# Nanobody edits against a Microbispora acyl carrier protein

The target is an acyl carrier protein from Microbispora, a member of a family of small proteins that shuttle acyl intermediates between enzymes. The site under study is a largely helical surface with both hydrophobic and polar side chains.

Target sequence: MDVDALVERINDFIGRHAGHAPESIDTDIFEQGYVSSIFSVNILTWVEKTFGLEVLSEDLRIDNFRTVRSIADFIERKQAASATQ

Starting nanobody (VHH): QVQLVESGGGLVQAGGSLRLSCAASGYTFPIGAMGWYRQAPGKERELVAGISIIFGLTYYADSVKGRFTISRDNAKNTVYLQMNSLKPEDTAVYYCAAVLRSPDPTEYWGQGTQVTVSS

Folding the sequences together gives this model.
Amino acid sequence: MDVDALVERINDFIGRHAGHAPESIDTDIFEQGYVSSIFSVNILTWVEKTFGLEVLSEDLRIDNFRTVRSIADFIERKQAASATQ
Amino acid sequence: QVQLVESGGGLVQAGGSLRLSCAASGYTFPIGAMGWYRQAPGKERELVAGISIIFGLTYYADSVKGRFTISRDNAKNTVYLQMNSLKPEDTAVYYCAAVLRSPDPTEYWGQGTQVTVSS
């Protein structure tokens, strides 16, 4: 799935939870209050289920989940890794 | 059964401090996040402070920033809420909550501990 399509789906997910979409795809969704730190588990689970990904211990880095862009990039990288197997 | 046991509540004078503790047990999946909610009489329950264990992030409500600190003892799955510069409006029942890293995450709640701040 291309990055633009991923961004759109992630924006929809975050926006449904927060009541409005993040101001930009580079907005820190935790620091700006779009999601609580408690909701971090729900984001992880949604990514795994929606995209059929296995998120490993080494993938659990805030840099992969801090923004809509970083989540999209992470998903793309994981999908690319799955395709090469 | 998942159990969350709060302690450390009580009566304190305005300007004082309290430290709440919450110990988790009985979980079948690793704990992914923990936090503290509070509910004052006639008000809705609100998230006061939270910690994402999976990402190492903290959250604070604006009303407590700079006064409250959430922390965690990694060895014991215990979280603490250090509450400084307490105000009468901080008076509430404080509830610990946790979310497991499970396929269908749900929130688990403690019994609550009363914090009363007198002027």

Numbering is sequential along each chain rather than following an antibody scheme. All structures and effects on binding described here come from computation, not experiment. Each step edits the nanobody and is compared with the working design, the best one so far.

## 1. Gly35Leu + Ser52Asn + Tyr59Thr

Gly35Leu + Ser52Asn + Tyr59Thr greatly underperforms in silico, and no reliable complex emerges. In the starting design, Ser52 in CDR2 rests against target Ser37 and hydrogen-bonds to target Ser40. Gly35 in CDR1 only grazes target Ile38, as Tyr59 in CDR2 does target Ser37. Enlarging positions 35 and 52 may crowd the interface, but the three effects cannot be separated.

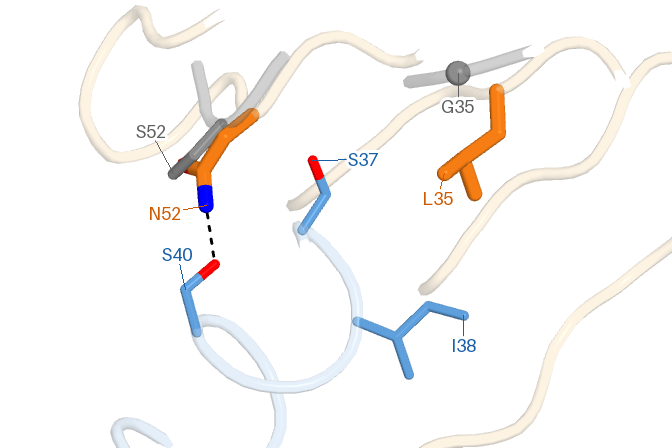
Ser52Asn and Gly35Leu near target Ser37, Ile38 and Ser40, with old side chains in gray, new ones in orange and target residues in blue. Throughout, dashed lines are the polar contacts of just the one model drawn; a bond that most other predictions lack is treated as absent in the text.

## 2. Leu100Trp

Leu100Trp leaves predicted binding essentially unchanged and is not kept. This CDR3 residue makes only marginal contact with target Val41, whether it is leucine or tryptophan. The larger ring apparently finds no additional surface to cover.

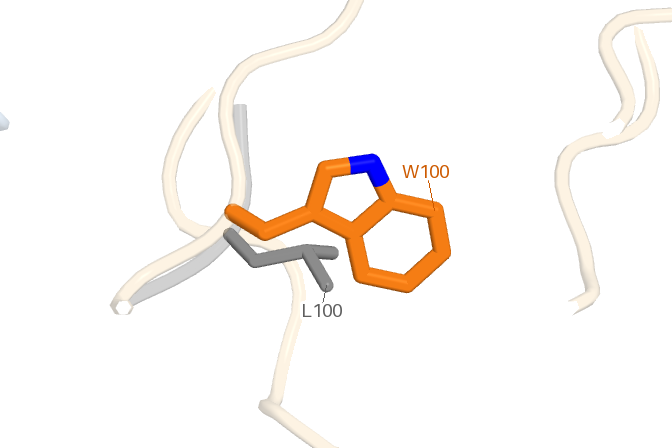
Leu100Trp, with no target residue close enough to be drawn.

## 3. Pro105Gln

With Pro105Gln, predicted binding is weaker. The CDR3 proline lies against target Val41 and Thr45, whereas glutamine hydrogen-bonds to Thr45 and the backbone of target Asn42. Nearby contacts also shift, with binder Phe55 exchanging target Phe30 for Arg61. The new bonds may not compensate for lost nonpolar contact and a more flexible loop.

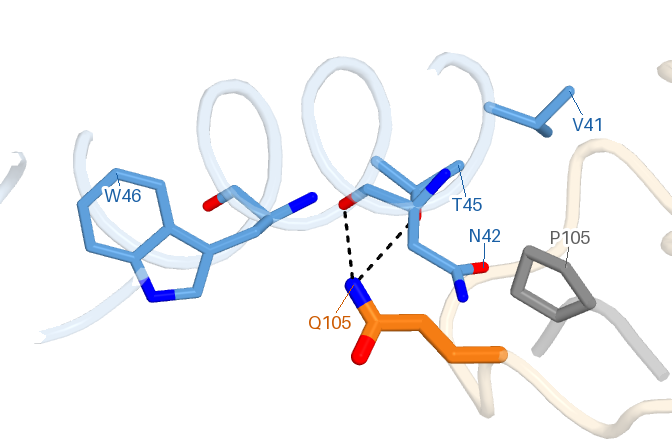
Pro105Gln with target Val41, Asn42, Thr45 and Trp46.

## 4. Ser52Gly

The Ser52Gly variant is predicted to bind far worse, and its position on the target becomes uncertain. Glycine has no side chain to fit against target Ser37 and no hydroxyl to bond with target Ser40. Since this is the only edit, the serine appears to be an important anchor for CDR2.

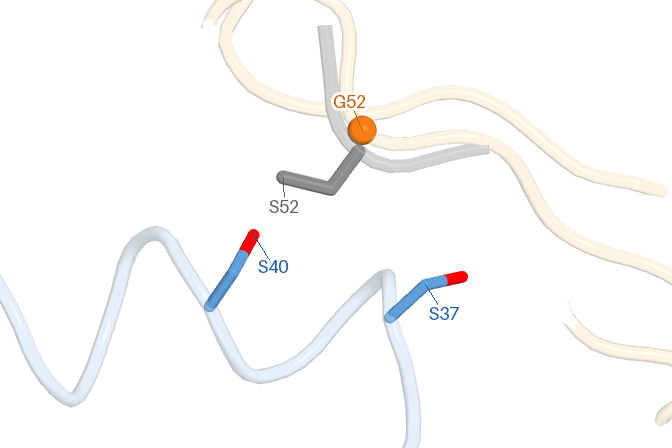
Ser52Gly laid onto the earlier design's pose, with target Ser37 and Ser40.

## 5. Phe55Gln

Phe55Gln makes predicted binding much weaker, leaving no trustworthy pose. The phenylalanine in CDR2 contacts target Phe30, Ser40, Leu60, Ile62 and Phe65, a mostly hydrophobic pocket. A polar amide is probably a poor occupant, because it must shed water while finding few hydrogen-bond partners.

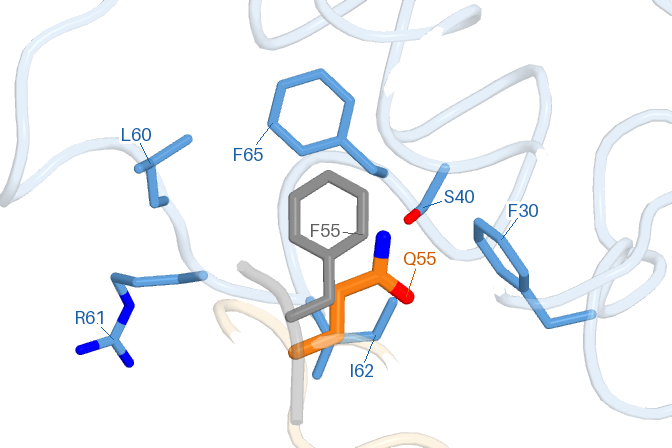
Phe55Gln laid onto the earlier design's pose, with target Phe30, Ser40, Leu60, Arg61, Ile62 and Phe65.

## 6. Gly35Arg

Gly35Arg underperforms in silico by a wide margin, and the nanobody cannot be placed with confidence. Glycine at this position just reaches target Ile38. Its slight contact need not mean there is room to spare: a long, charged arginine may intrude on the space that the hydrophobic isoleucine occupies.

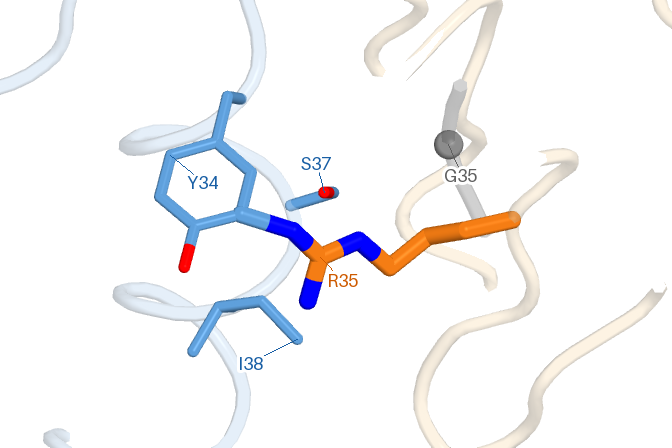
Gly35Arg with target Tyr34, Ser37 and Ile38.

## 7. Ser52Arg

Predicted binding is far weaker with Ser52Arg, which yields no dependable complex. Arginine is probably too large for the space that serine fills beside target Ser37 and Ser40. Taken with the glycine result, this suggests that position 52 needs both small size and a well-placed hydroxyl.

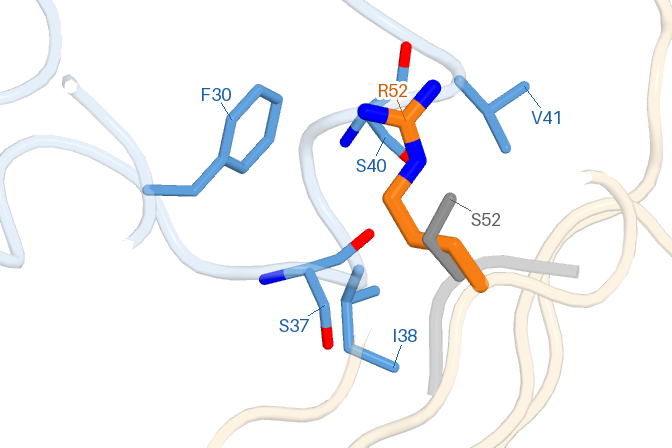
Ser52Arg laid onto the earlier design's pose, with target Phe30, Ser37, Ile38, Ser40 and Val41.

## 8. Leu57Lys

The Leu57Lys variant is predicted to bind worse. Leucine in CDR2 covers target Phe30 and Ile62. Lysine gives up these contacts and forms a salt bridge with target Glu31, but also brings its positive charge close to target Arg66. An ion pair offset by nearby repulsion seems a poor exchange for hydrophobic packing.

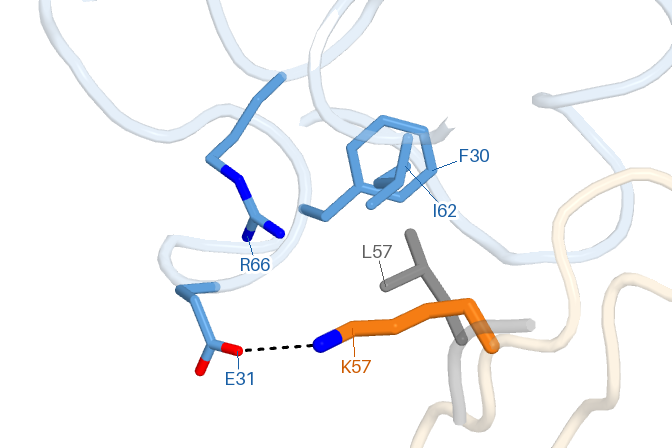
Leu57Lys with target Phe30, Glu31, Ile62 and Arg66.

## 9. Gly32Ala

Gly32Ala underperforms in silico. The added methyl group in CDR1 turns a glancing contact with target Val41 into a firm one. Elsewhere, binder Ile54 loses target Ser40 and binder Phe55 gains target Arg61. These contacts do not clearly explain the decline, although the loop may depend on the backbone freedom of glycine.

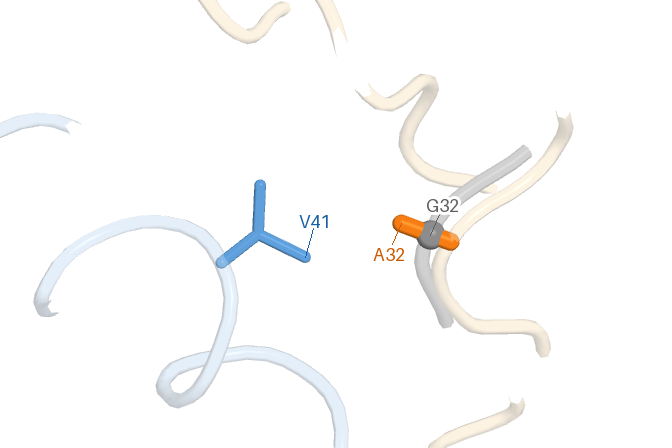
Gly32Ala with target Val41.

## 10. Pro103Asp

Pro103Asp gives weaker predicted binding. Both residues use their backbone to hydrogen-bond with target Lys49, and the new carboxylate adds no salt bridge. Binder Pro105 loses contact with target Val41, while binder Val99 and Glu107 gain target Ile38. Removing the rigid proline may let CDR3 settle less favorably.

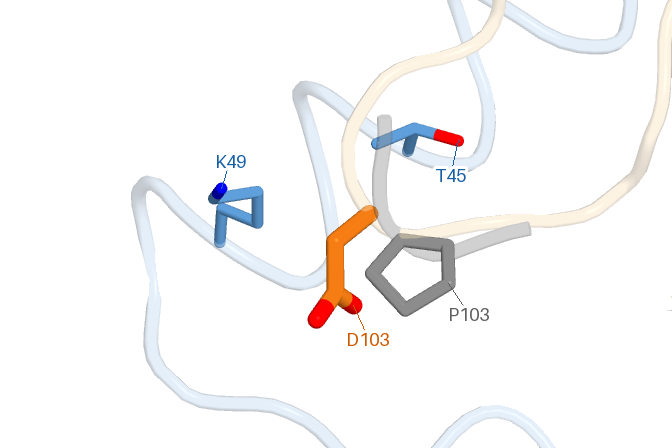
Pro103Asp with target Thr45 and Lys49.

## 11. Tyr59Ser

Tyr59Ser outperforms the starting sequence in silico and becomes the working design. Tyrosine only brushes target Ser37, whereas serine hydrogen-bonds to both its side chain and its backbone. Binder Phe55 loses contact with target Phe30. The gain could reflect either the new bonds or the removal of a bulky ring beside target Ser37.

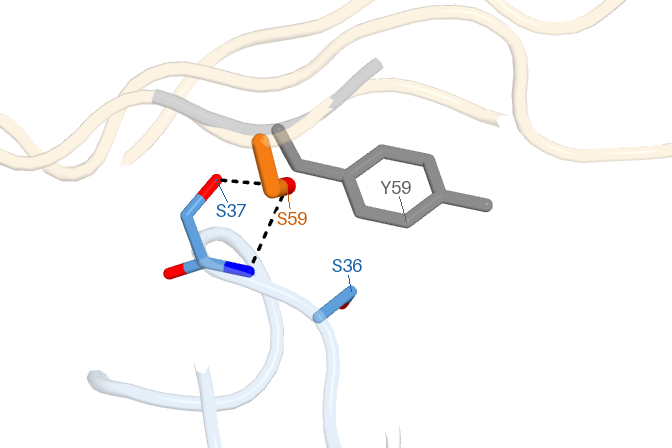
Tyr59Ser with target Ser36 and Ser37.

## 12. Ser59Gly

With Ser59Gly, predicted binding is about the same, and Ser59 is retained. Both hydrogen bonds to target Ser37 disappear, while binder Phe55 regains target Phe30. Because glycine does about as well without a hydroxyl, the preceding gain probably owes more to removing the tyrosine than to forming those bonds.

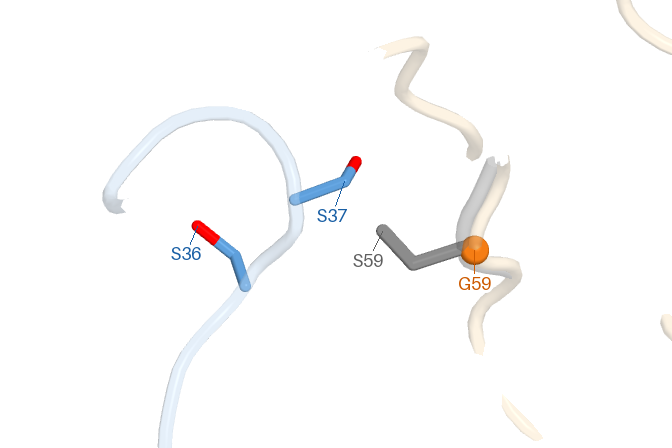
Ser59Gly with target Ser36 and Ser37.

## 13. Gly50Val + Ser59Asp + Ser102Ile

The Gly50Val + Ser59Asp + Ser102Ile variant is predicted to bind much worse, with no credible docked arrangement. In the working design, the backbone of Gly50 in CDR2 hydrogen-bonds to target Ser37, as does Ser59, while Ser102 in CDR3 scarcely meets target Thr45. Added bulk and charge around target Ser37 are plausible causes, but no single edit can be blamed.

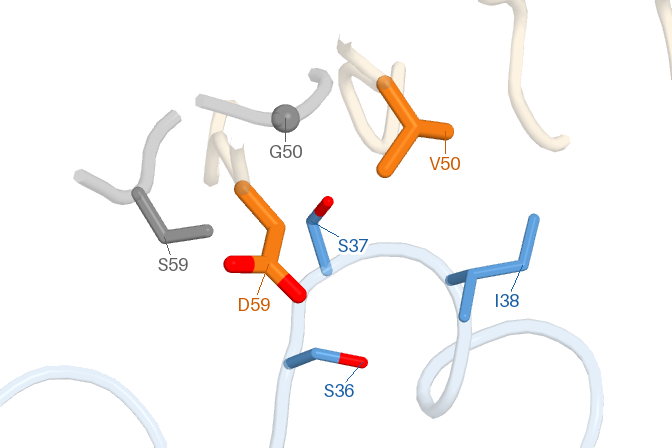
Gly50Val and Ser59Asp with target Ser36, Ser37 and Ile38.

## 14. Leu57Ile

Predicted binding is stronger with Leu57Ile, which joins Tyr59Ser in the working design. With Ser59 present, Leu57 contacts target Phe30 and Ser37 but no longer Ile62. Isoleucine reaches all three, and binder Phe55 recovers its contact with Phe30. Unlike lysine, it preserves the hydrophobic character of the position, and its different branching appears to fit this surface better.

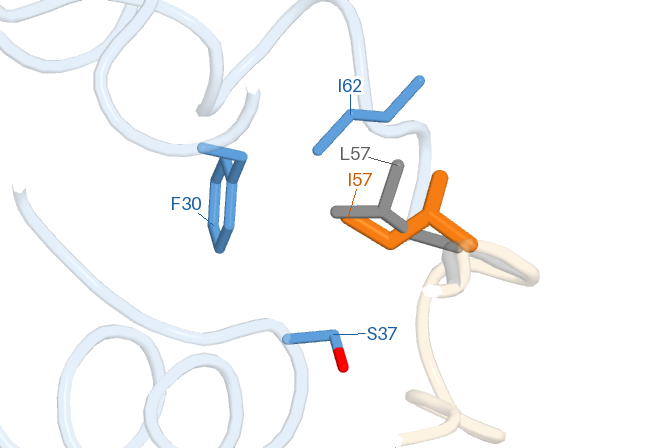
Leu57Ile with target Phe30, Ser37 and Ile62.

## 15. Pro105Tyr

Pro105Tyr falls far short of the working design in silico. Tyrosine gives up target Val41, lies against target Asn42, Thr45 and Trp46, and hydrogen-bonds to the Trp46 backbone. As with glutamine, binder Ile54 loses target Ser40 and binder Phe55 trades target Phe30 for Arg61. A large side chain here may shift the whole nanobody, at a cost that outweighs the local contacts.

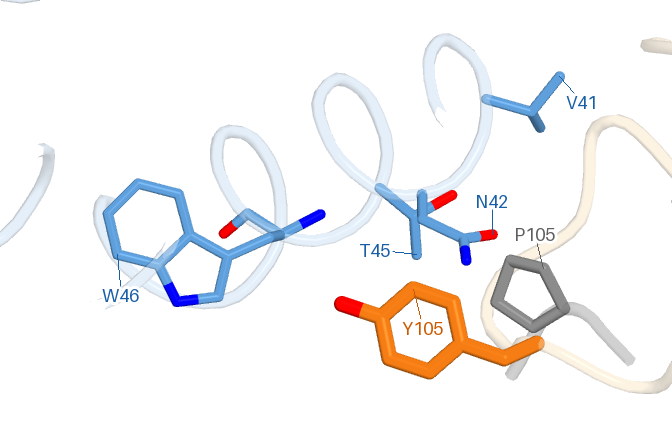
Pro105Tyr with target Val41, Asn42, Thr45 and Trp46.

## 16. Gly35Ile + Ile57Thr + Ser59Pro

For Gly35Ile + Ile57Thr + Ser59Pro, predicted binding is much weaker and the binding mode is unresolved. Isoleucine adds bulk near target Ile38, and threonine offers less hydrophobic surface to target Phe30 and Ile62. Proline removes the hydroxyl beside target Ser37 and may distort the binder's strand. Any could contribute, although every variant that enlarges Gly35 has lost a reliable pose.

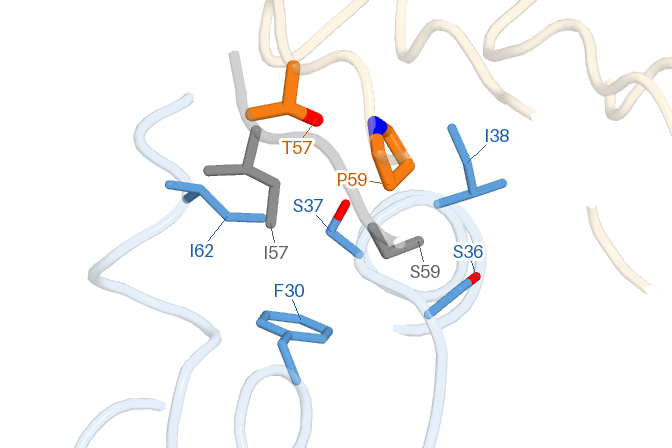
Ile57Thr and Ser59Pro with target Phe30, Ser36, Ser37, Ile38 and Ile62.

## 17. Phe55Leu + Arg101Tyr + Pro105Ala

Phe55Leu + Arg101Tyr + Pro105Ala is predicted to bind better, and all three edits are carried forward. Leu55 keeps target Ser40, Leu60 and Phe65, giving up Phe30 and Ile62 but adding Leu44. Unlike glutamine, it keeps the pocket's occupant hydrophobic.

In CDR3, Arg101 contacts target Leu44 and forms a salt bridge with target Glu48. Tyr101 instead lies along Leu44, Thr45 and Glu48 and hydrogen-bonds to the glutamate. Ala105 touches target Asn42 in place of Val41 and Thr45.

Binder Ser59 engages target Ser37 more closely, while binder Pro103 loses its bond to target Lys49. Binder Ile54 again loses target Ser40, so that contact seems dispensable. None of the three edits is tested alone, and the gain belongs to the combination.

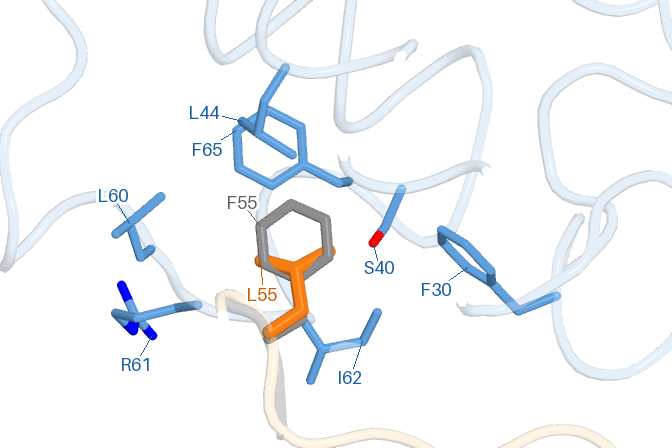
Phe55Leu with target Phe30, Ser40, Leu44, Leu60, Arg61, Ile62 and Phe65.

## The resulting design

The best design overall carries Phe55Leu + Leu57Ile + Tyr59Ser + Arg101Tyr + Pro105Ala. It is predicted to bind far better than the starting nanobody, with a confidently modelled interface.

Final sequence: QVQLVESGGGLVQAGGSLRLSCAASGYTFPIGAMGWYRQAPGKERELVAGISIILGITSYADSVKGRFTISRDNAKNTVYLQMNSLKPEDTAVYYCAAVLYSPDATEYWGQGTQVTVSS

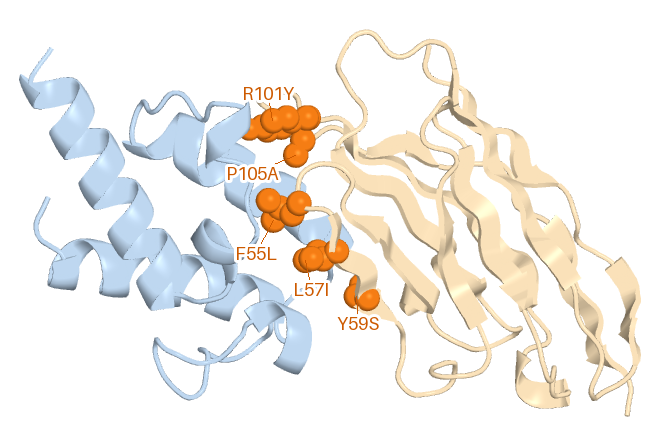
The final complex, with the target in pale blue, the binder in pale orange and side chains that differ from the start as orange spheres.

## What this target wants from a binder

The predictions favor a close fit of small residues around target Ser37, Ile38 and Ser40. Binder Ser52 bonds to Ser40 and tolerates neither glycine nor arginine. The backbones of binder Gly50 and Ile51 bond to Ser37, and position 59 does best with serine or glycine. Binder Ala33 and framework Tyr37 meet target Ile38, with Gly35 best left small.

The neighboring hydrophobic surface favors nonpolar partners: leucine or phenylalanine at binder position 55 against target Leu60 and Phe65, and isoleucine at 57 against target Phe30 and Ile62. Along the target helix, binder Ile54 and Val99 cover Val41, Tyr101 spans Leu44 to Glu48, and Asp104 forms a salt bridge with Lys49. The models favor a compact residue at binder position 105 and the original Gly32 and Pro103, while tryptophan at 100 adds nothing.

The changes to avoid, by these predictions, are added bulk at binder positions 35, 52 and 105, and polar or charged replacements at 55 and 57. A new hydrogen bond or salt bridge does not by itself improve predicted binding, particularly when it replaces nonpolar packing.